# Minibinder design against the Tdi1 C-terminal domain

The target was a bacterial T6SS immunity protein Tdi1 C-terminal domain-containing protein.

Target sequence: MPLTWNDLTVSFTHIDRNKLVEDWKWLVGQSLPILVTSIGDAFLQNESGEIYWLIAGSAEFEKVAESYEEFKIKLQDNELLNEWFLVPLVLQLKEQGSVLERGKLYGFKRLPVLGGKYEPENFELTDIEIHFALSGQMNFLIKDLPDGTQVNFRVSE

Starting binder: SSERAREIEEAAREVFDRGEELSDEDGVVEITREQFLALFARFADRDSAELSRKFLRYFFLPRR

Predicted starting complex, target first:
């Protein structure tokens, strides 16, 4: 098929794993990233070896496997691949000429939590570190607001 | 070094000033100049246009 693992994942070997998710520590604790998807999500492993899925657009953090070995088995499930990696969306982005560069991912133009949609026009090539920093800080700033709250920002000194 | 520090602060000030023009007076969430500068400085070696665009879209532009 037209997509490979290089299309669905982003290498972060040039980045300290703690640094990559430092703006998400309020949610992910001591878990460390083991895989970053091309649409800006991550899978993290905790000290017990459990695997969690960080959905960066909405600040969701859910367990998906009890171990790395179980996670690898689940990665062979086409339905989970489509869900976790948003395979149809990545295919659309690639076919439109948006080709991943080293250190980049398909990042949101506008975060889903702020009304952005999971559609090709809401994505652009984004530095992986900028993506996790801004999505983590923004989600933290609004985490205690009721669902559906209209979010507006005010600049102060 | 000091030249770069001034360039970083100037770029961040331009984005911050633009954000102030776009801010809703009744904003629900507050971002300070210090927080903005610190975050901007972390990525000073990145494409400044990308950084500015992301900051404005994430923090300051109207939703929807």
């Amino acid at each position: 098929m037209p997509l490979t693992w290089n299309d669905l994942t982003v290498s972060f070997t040039h980045i300290d794993r703690n640094k990559l998710v430092e703006d998400w520590k309020w949610l992910v604790g001591q878990s460390l990233p083991i895989l970053v998807t091309s649409i800006g999500d991550a899978f993290l492993q905790n000290e017990s070896g459990e695997i969690y899925w960080l959905i960066a657009g909405s600040a969701e953090f859910e367990k998906v496997a009890e171990s790395y070995e179980e996670f690898k088995i689940k990665l062979q499930d086409n339905e989970l691949l489509n869900e976790w990696f948003l395979v149809p969306l990545v295919l659309q982005l690639k076919e439109q000429g948006s080709v991943l560069e080293r250190g980049k991912l398909y990042g949101f133009k506008r975060l889903p939590v702020l009304g952005g949609k999971y559609e090709p026009e809401n994505f652009e090539l984004t530095d992986i570190e900028i993506h996790f920093a801004l999505s983590g800080q923004m989600n933290f700033l609004i985490k205690d607001l009721p669902d559906g709250t209209q979010v507006n920002f005010r600049v102060s000194e | 070094s000091s030249e770069r520090a001034r360039e970083i602060e100037e770029a961040a000030r331009e984005v911050f000033d633009r954000g102030e023009e776009l801010s809703d007076e009744d904003g629900v969430v507050e971002i300070t100049r210090e927080q903005f500068l610190a975050l901007f400085a972390r990525f000073a070696d990145r494409d400044s246009a990308e950084l500015s665009r992301k900051f404005l879209r994430y923090f300051f532009l109207p939703r929807r």

All structures and binding effects described here were predicted by computation, not measured experimentally.

## Helix 3 and the contacts around it

Trial 1 made Gly27Ser/Leu39Phe/Phe59Met in the starting binder, the first parent. Gly27 grazed target Asn152, Leu39 lay against target Leu134, and Phe59, in helix 3, covered target Met138, Leu141 and Phe153. The variant ranked worse. Phe39 added target Ala133 and Gln137, but Met59 lost Leu141, so a flexible chain may cover this hydrophobic patch less well than a ring.

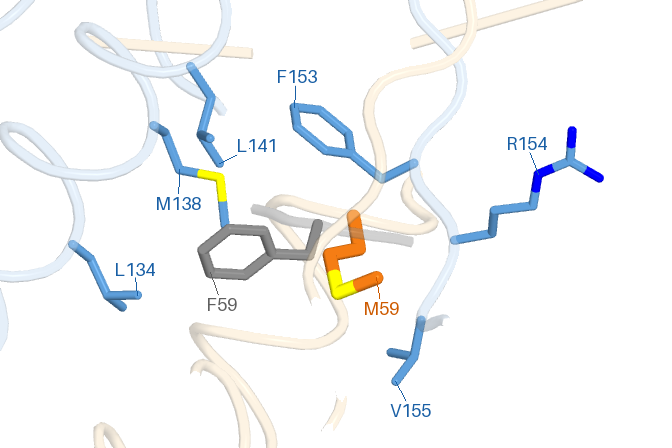
Phe59Met near target Met138, Leu141 and Phe153, with the old side chain gray, the new one orange and target residues blue. These views use one predicted model apiece and draw its polar contacts as dashes; some don't hold up in repeat predictions, and the text doesn't count them.

Trial 2 paired Arg33Lys/Phe59Asp, replacing a salt bridge partner of target Glu157 and the same ring. Computed binding went down. The binder shifted, Lys33 kept only its backbone bond to target Ser156, and Asp59 made glancing contacts. A carboxylate probably suits this nonpolar surface poorly.

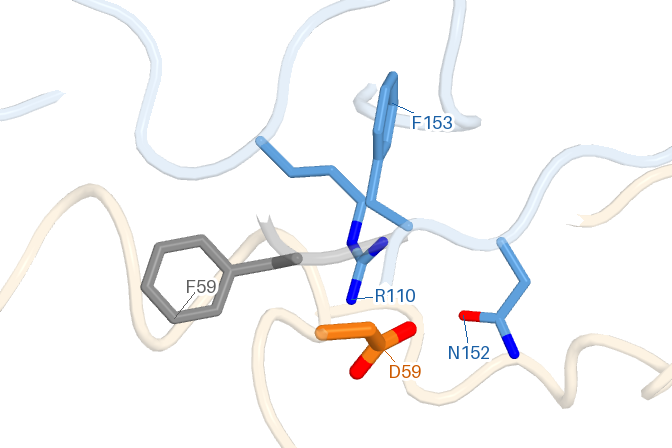
Phe59Asp near target Arg110, Asn152 and Phe153, with the old binder overlaid on the new pose.

Trial 3 combined Arg46Tyr/Lys54Leu/Phe59Tyr. Besides the packing of Phe59, the parent had Arg46 bridging to target Asp127 and Glu129, and Lys54 bonding to target Glu124, Thr126 and the Phe108 backbone. The modelled interface deteriorated severely. No reliable binding arrangement emerged, leaving the three effects inseparable.

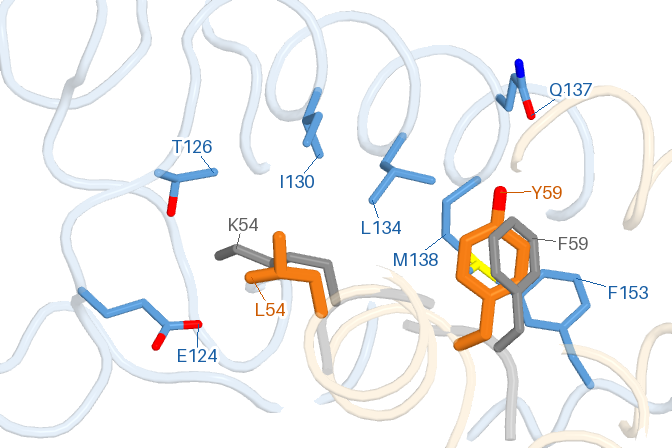
Phe59Tyr and Lys54Leu near target Glu124, Thr126, Met138 and Phe153.

In trial 4, Arg53Lys/Pro62Asp, the arginine had formed a salt bridge with target Glu124, while the proline had no lasting contact. The pair was computed to be unfavorable. Lys53 lost the bridge and Asp62 only brushed target Arg110. Lysine may lack the reach or geometry that arginine provided.

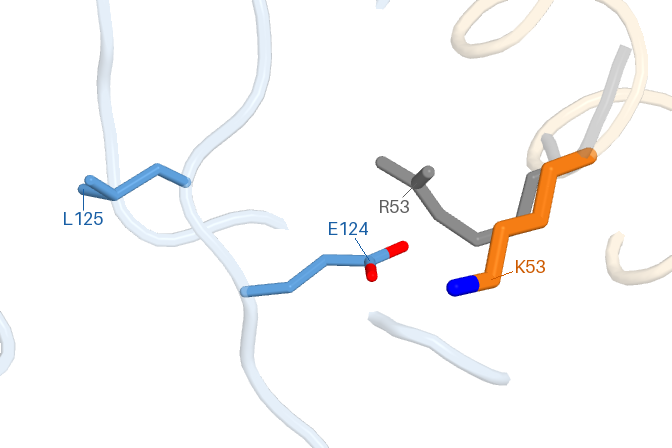
Arg53Lys near target Glu124 and Leu125.

## The loops and the charged contacts

Trial 5, Val28Glu/Pro62Gly, changed a loop valine that skimmed target Asn152 and the unengaged proline. It ranked better and became the parent. Glu28 packed against target Asn152 and bonded to it backbone to backbone, binder Asp24 gained a similar bond to target Phe153, and Gly62 grazed target Arg110. Closer pairing with the target's strand plausibly helped, although neither replacement was tested alone.

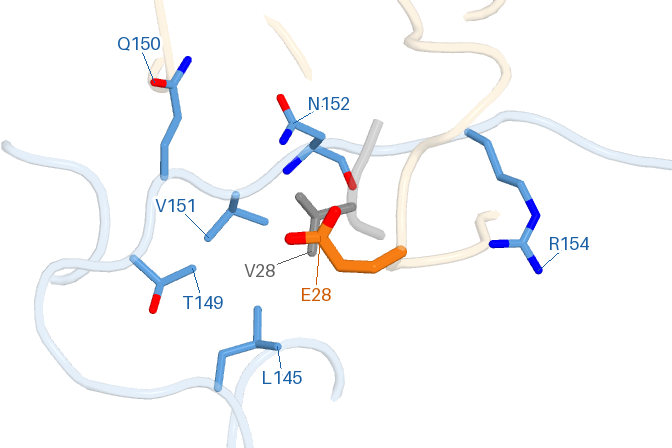
Val28Glu near target Gln150, Asn152 and Arg154.

Trial 6 introduced Glu50Lys/Tyr58Ile. Glu50 had paired with target Lys104, and Tyr58 had bonded to the target's Phe108 backbone while resting on Leu111 and Leu134. Computed binding fell sharply, and the binder could not be placed reliably. Lys50 would face a like charge, and isoleucine has no side-chain hydrogen bond donor.

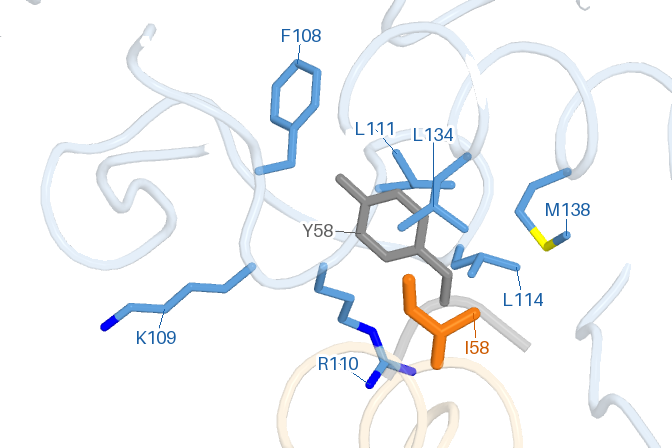
Tyr58Ile near target Phe108, Leu111 and Leu134.

Trial 7, Arg42Lys/Arg46Glu, replaced the arginines bridging to target Glu22 and Asp23, and to target Asp127 and Glu129, respectively. The result was far inferior by the score, with no dependable pose. Putting Glu46 beside two carboxylates probably caused repulsion, though Lys42 may have contributed.

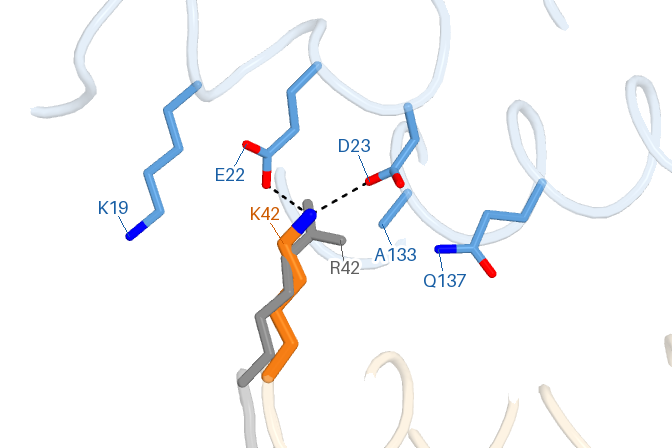
Arg42Lys near target Glu22 and Asp23.

Trial 8 was Glu20Pro/Leu61Tyr. Glu20, in helix 1, had leaned on target Val155, and Leu61 had brushed target Arg110. The modelled interface deteriorated. Tyr61 packed against that arginine, but binder positions 16, 20 and 23 all lost target Val155. Proline, which lacks a backbone NH, may have distorted the helix.

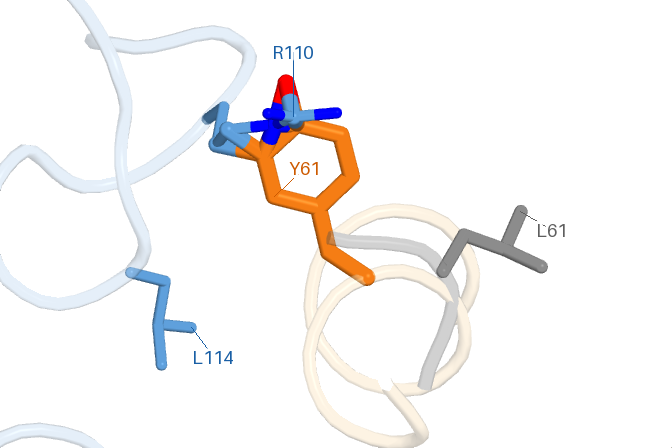
Leu61Tyr near target Arg110 and Leu114.

Trial 9, Arg42Met/Glu50Val, put neutral residues in place of the partners of target Glu22 and Asp23, and of target Lys104. It ranked far worse and gave no trustworthy pose. Neither new side chain can form a salt bridge, suggesting that at least one of these charge pairings mattered.

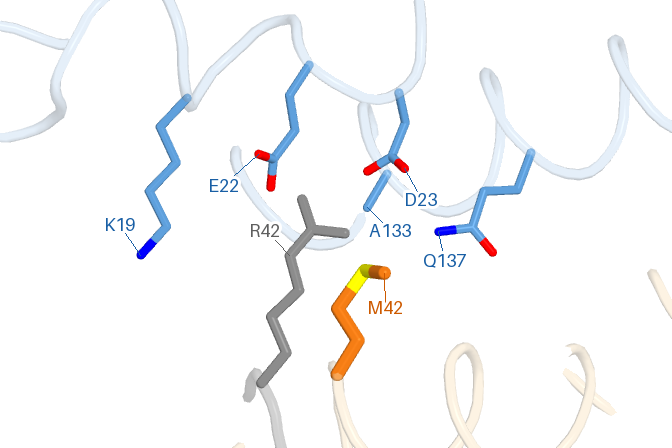
Arg42Met near target Glu22 and Asp23.

Trial 10 made Arg42Lys/Phe43Tyr. Arg42 had engaged target Glu22 and Asp23, while Phe43 sat on target Glu129, Ile130 and Ala133. The pair was computed to be strongly unfavorable. Lys42 bridged only to Glu22; Tyr43 bonded to target Asp23 but left Ile130. Binder Arg46 also lost target Asp127 and Ile130, so these chemically conservative changes apparently disturbed a shared network.

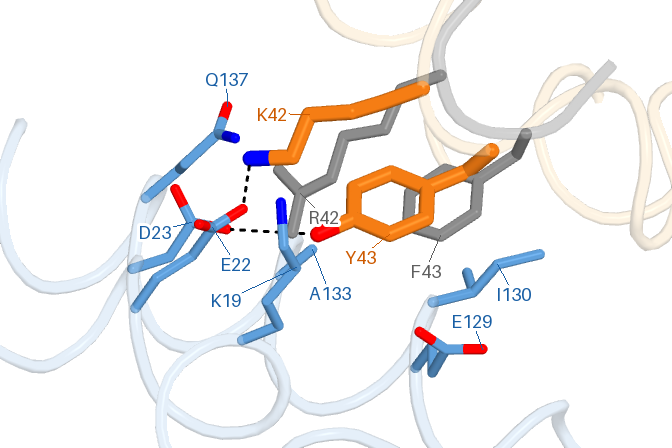
Phe43Tyr and Arg42Lys near target Glu22, Asp23, Glu129 and Ile130.

## Strand 1 and the preceding loop

Trial 11 combined Gly27Pro/Glu28Met/Leu51Phe. The two loop residues had made backbone bonds with target Arg154 and Asn152, respectively, and Leu51 had rested on target Ile130. Computed binding dropped steeply, and the binder's placement became uncertain. Proline may have constrained the loop, or phenylalanine crowded the interface.

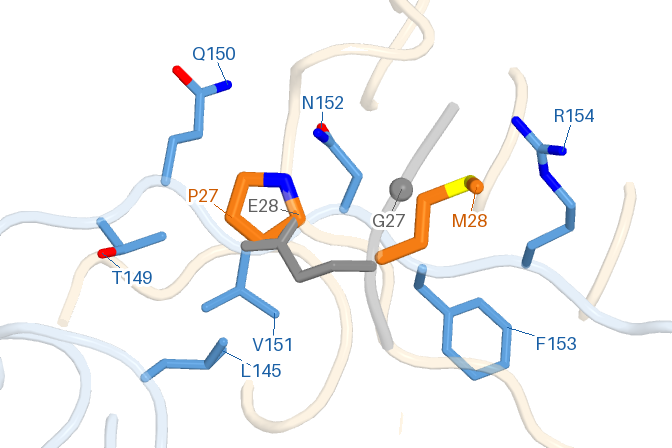
Glu28Met and Gly27Pro near target Asn152 and Arg154.

Trial 12, Val29Ser/Ile31Lys, altered strand 1, whose backbone paired with target Asn152, Arg154 and Ser156. Both old side chains touched target Phe153, and Val29 also reached target Leu141. The variant ranked worse. The pose moved and neither new residue held a contact. Branched nonpolar side chains probably support the pairing by favoring strand geometry and burying hydrophobic surface.

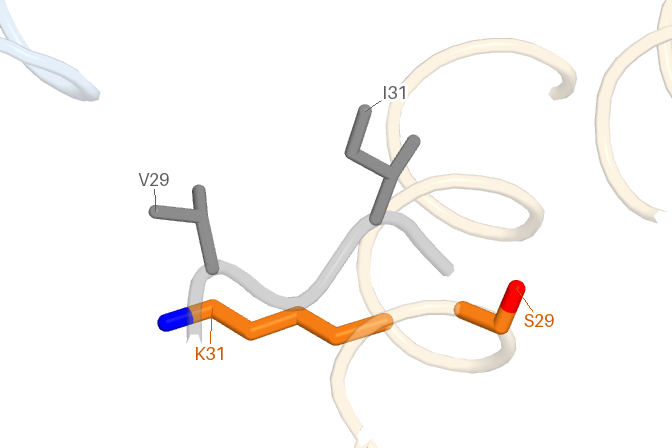
Val29Ser and Ile31Lys, with the old binder overlaid on the new pose and no target residue near enough to draw.

In trial 13, Gly27Glu/Leu51Met, the glycine had bonded to target Arg154 and the leucine had covered target Ile130. This was inferior by the score. Glu27 met target Thr149 and Asn152 instead, binder Asp24 lost its bond to target Phe153, and Met51 only skimmed Ile130. A rearranged loop, looser packing or both could be responsible.

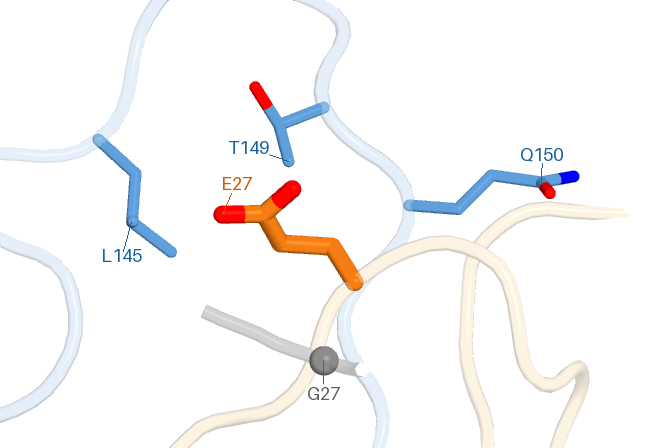
Gly27Glu near target Leu145, Thr149 and Gln150, with the old binder overlaid on the new pose.

Trial 14 made Phe16Leu/Glu28His. Phe16 had spanned target Val155, Ser156 and Glu157, and Glu28 had paired with target Asn152. Computed binding was essentially unchanged, and the parent was kept. Leu16 retained only Val155, and His28 moved to target Arg154. New contacts, including a bond from binder Ser23 to the target's Phe153 backbone, may have offset the losses.

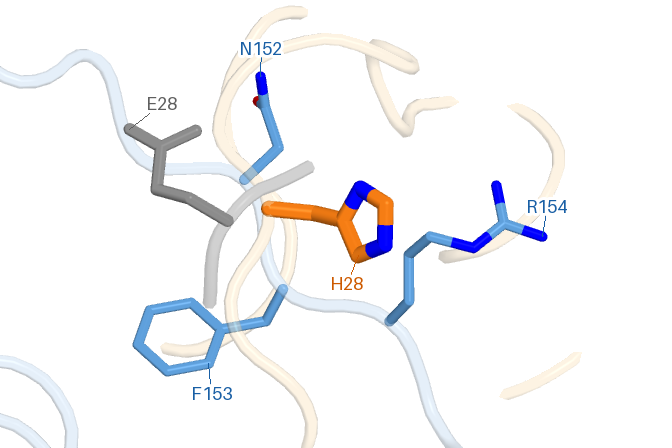
Glu28His near target Asn152, Phe153 and Arg154, with the old binder overlaid on the new pose.

## Helix 3, the tail and the strand contacts

Trial 15 was Lys54Leu/Tyr58His. Lys54 had bonded to target Glu124 and Thr126, both residues to the target's Phe108 backbone, and Tyr58 had lain against target Leu111 and Leu134. The modelled interface improved greatly, making this the new parent. Leu54 exchanged the polar bonds for packing on target Ile130, His58 preserved the tyrosine's contacts, and binder Phe59 gained target Leu134. Leucine may be cheaper to bury here than lysine, but the credit belongs to the pair. Lys54Leu had also appeared in trial 3, so a poor combination need not condemn each replacement.

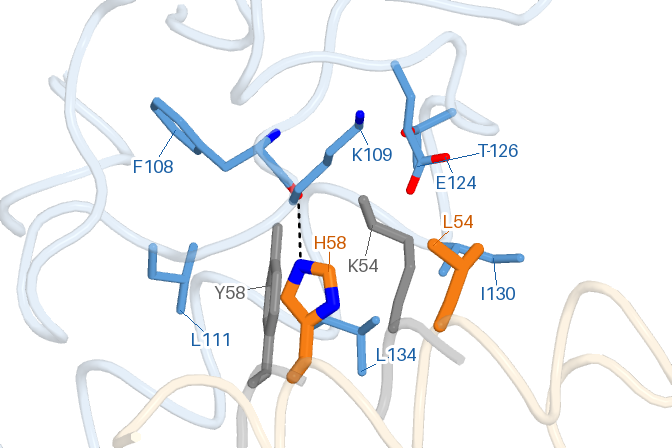
Tyr58His and Lys54Leu near target Phe108, Leu111, Ile130 and Leu134.

Trial 16, His58Tyr/Gly62Pro, restored two starting residues. His58 had bonded to the target's Phe108 backbone, and Gly62 had grazed target Arg110 and Leu114. Computed binding went down. Tyr58 still packed on target Leu111 and Leu134 but lacked the hydrogen bond, while Pro62 gained a backbone bond to Arg110. With Leu54 present, the smaller ring may fit better, although proline could also have stiffened the tail.

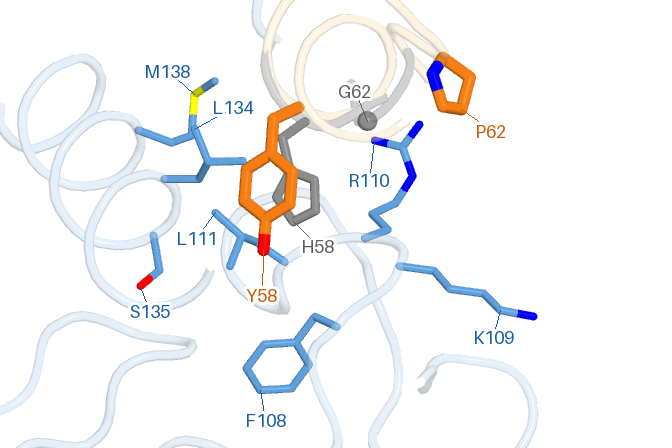
His58Tyr and Gly62Pro near target Phe108, Arg110, Leu111 and Leu134.

Trial 17 introduced Phe16Trp/Glu28Asn/Arg63Ser. Phe16 had touched target Val155, Glu28 target Leu145 and Asn152, and Arg63 target Phe153. The variant was superior by the score and was carried forward. Trp16 stayed on Val155, and Ser63 met target Val151. Asn28 kept the backbone pairing and added side-chain bonds to the target's Gln150 and Asn152 backbone. Its amide can donate hydrogen bonds, unlike a carboxylate, which may explain part of the gain.

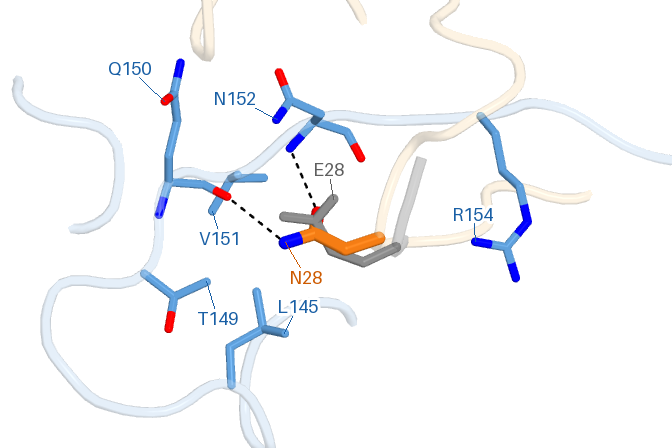
Glu28Asn near target Gln150, Val151 and Asn152.

Trial 18, Glu34Phe/Phe55Asn, replaced a helix 2 residue that just reached target Glu157 and a ring resting on target Leu134. It was computed to be highly unfavorable, with no credible pose. Asn55 may have stripped away hydrophobic support, though Phe34 cannot be ruled out.

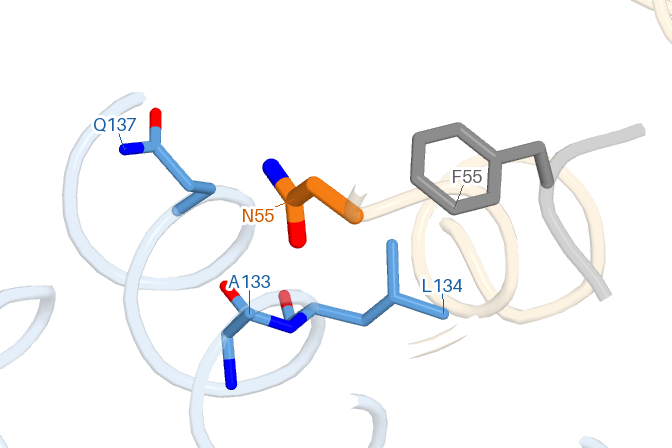
Phe55Asn near target Ala133, Leu134 and Gln137, with the variant overlaid on the earlier design's pose.

Trial 19 combined Ile31Tyr/Gly62Val/Ser63Gln. Ile31 had packed on target Phe153, Gly62 had made a backbone bond to target Arg110, and Ser63 had touched target Val151. It ranked far worse. Tyr31 kept the strand pairing but traded Phe153 for target Gln137 and Leu141, Val62 lost the bond, and Gln63 lost contact. Larger side chains may have fitted these sites poorly.

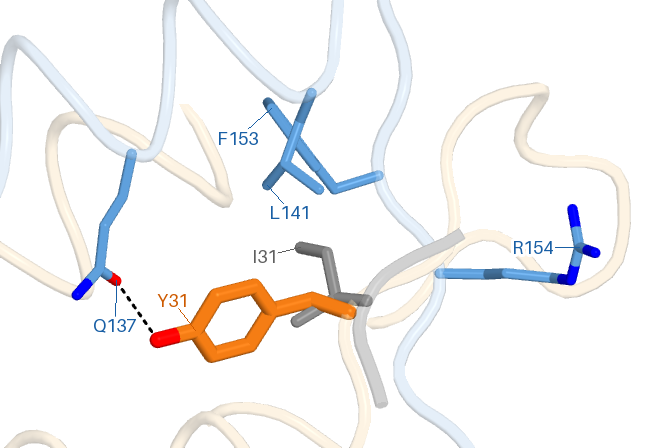
Ile31Tyr near target Gln137, Leu141 and Phe153.

## What the target wants from a binder

The best design came from trial 17. It carried Phe16Trp/Val28Asn/Lys54Leu/Tyr58His/Pro62Gly/Arg63Ser, ranked far better than the start and had a confidently predicted interface.

Final binder: SSERAREIEEAAREVWDRGEELSDEDGNVEITREQFLALFARFADRDSAELSRLFLRHFFLGSR

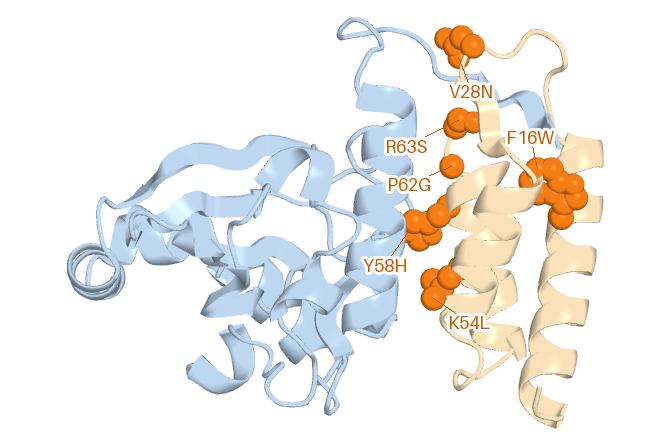
The final complex, with the target pale blue, the binder pale orange and side chains differing from the start as orange spheres.

Because replacements came in groups, preferences at single positions remain inferences. The predictions favored a binder strand paired with target residues 152 to 156, supported by branched, nonpolar Val29 and Ile31. Before it, they favored flexible Gly27 and hydrogen-bonding Asn28, with a hydrophobic residue at 16 against target Val155.

Over the target's Ile130, Leu134, Met138 and Leu141, the predictions favored nonpolar Phe43, Leu51, Phe55 and Phe59. Nearby, Leu54 and the compact, polar ring of His58 did well together, as did tails with small residues at 62 and 63.

Around that core, the models favored complementary charges: binder Arg42 against target Glu22 and Asp23, Arg46 against target Asp127 and Glu129, Glu50 against target Lys104, and Arg53 and Arg57 against target Glu124. They argued against reversing or neutralizing charges at 42, 46 and 50, assuming lysine can stand in for arginine, placing proline at 20 or 27, or putting polar side chains at 29, 31, 55 and 59.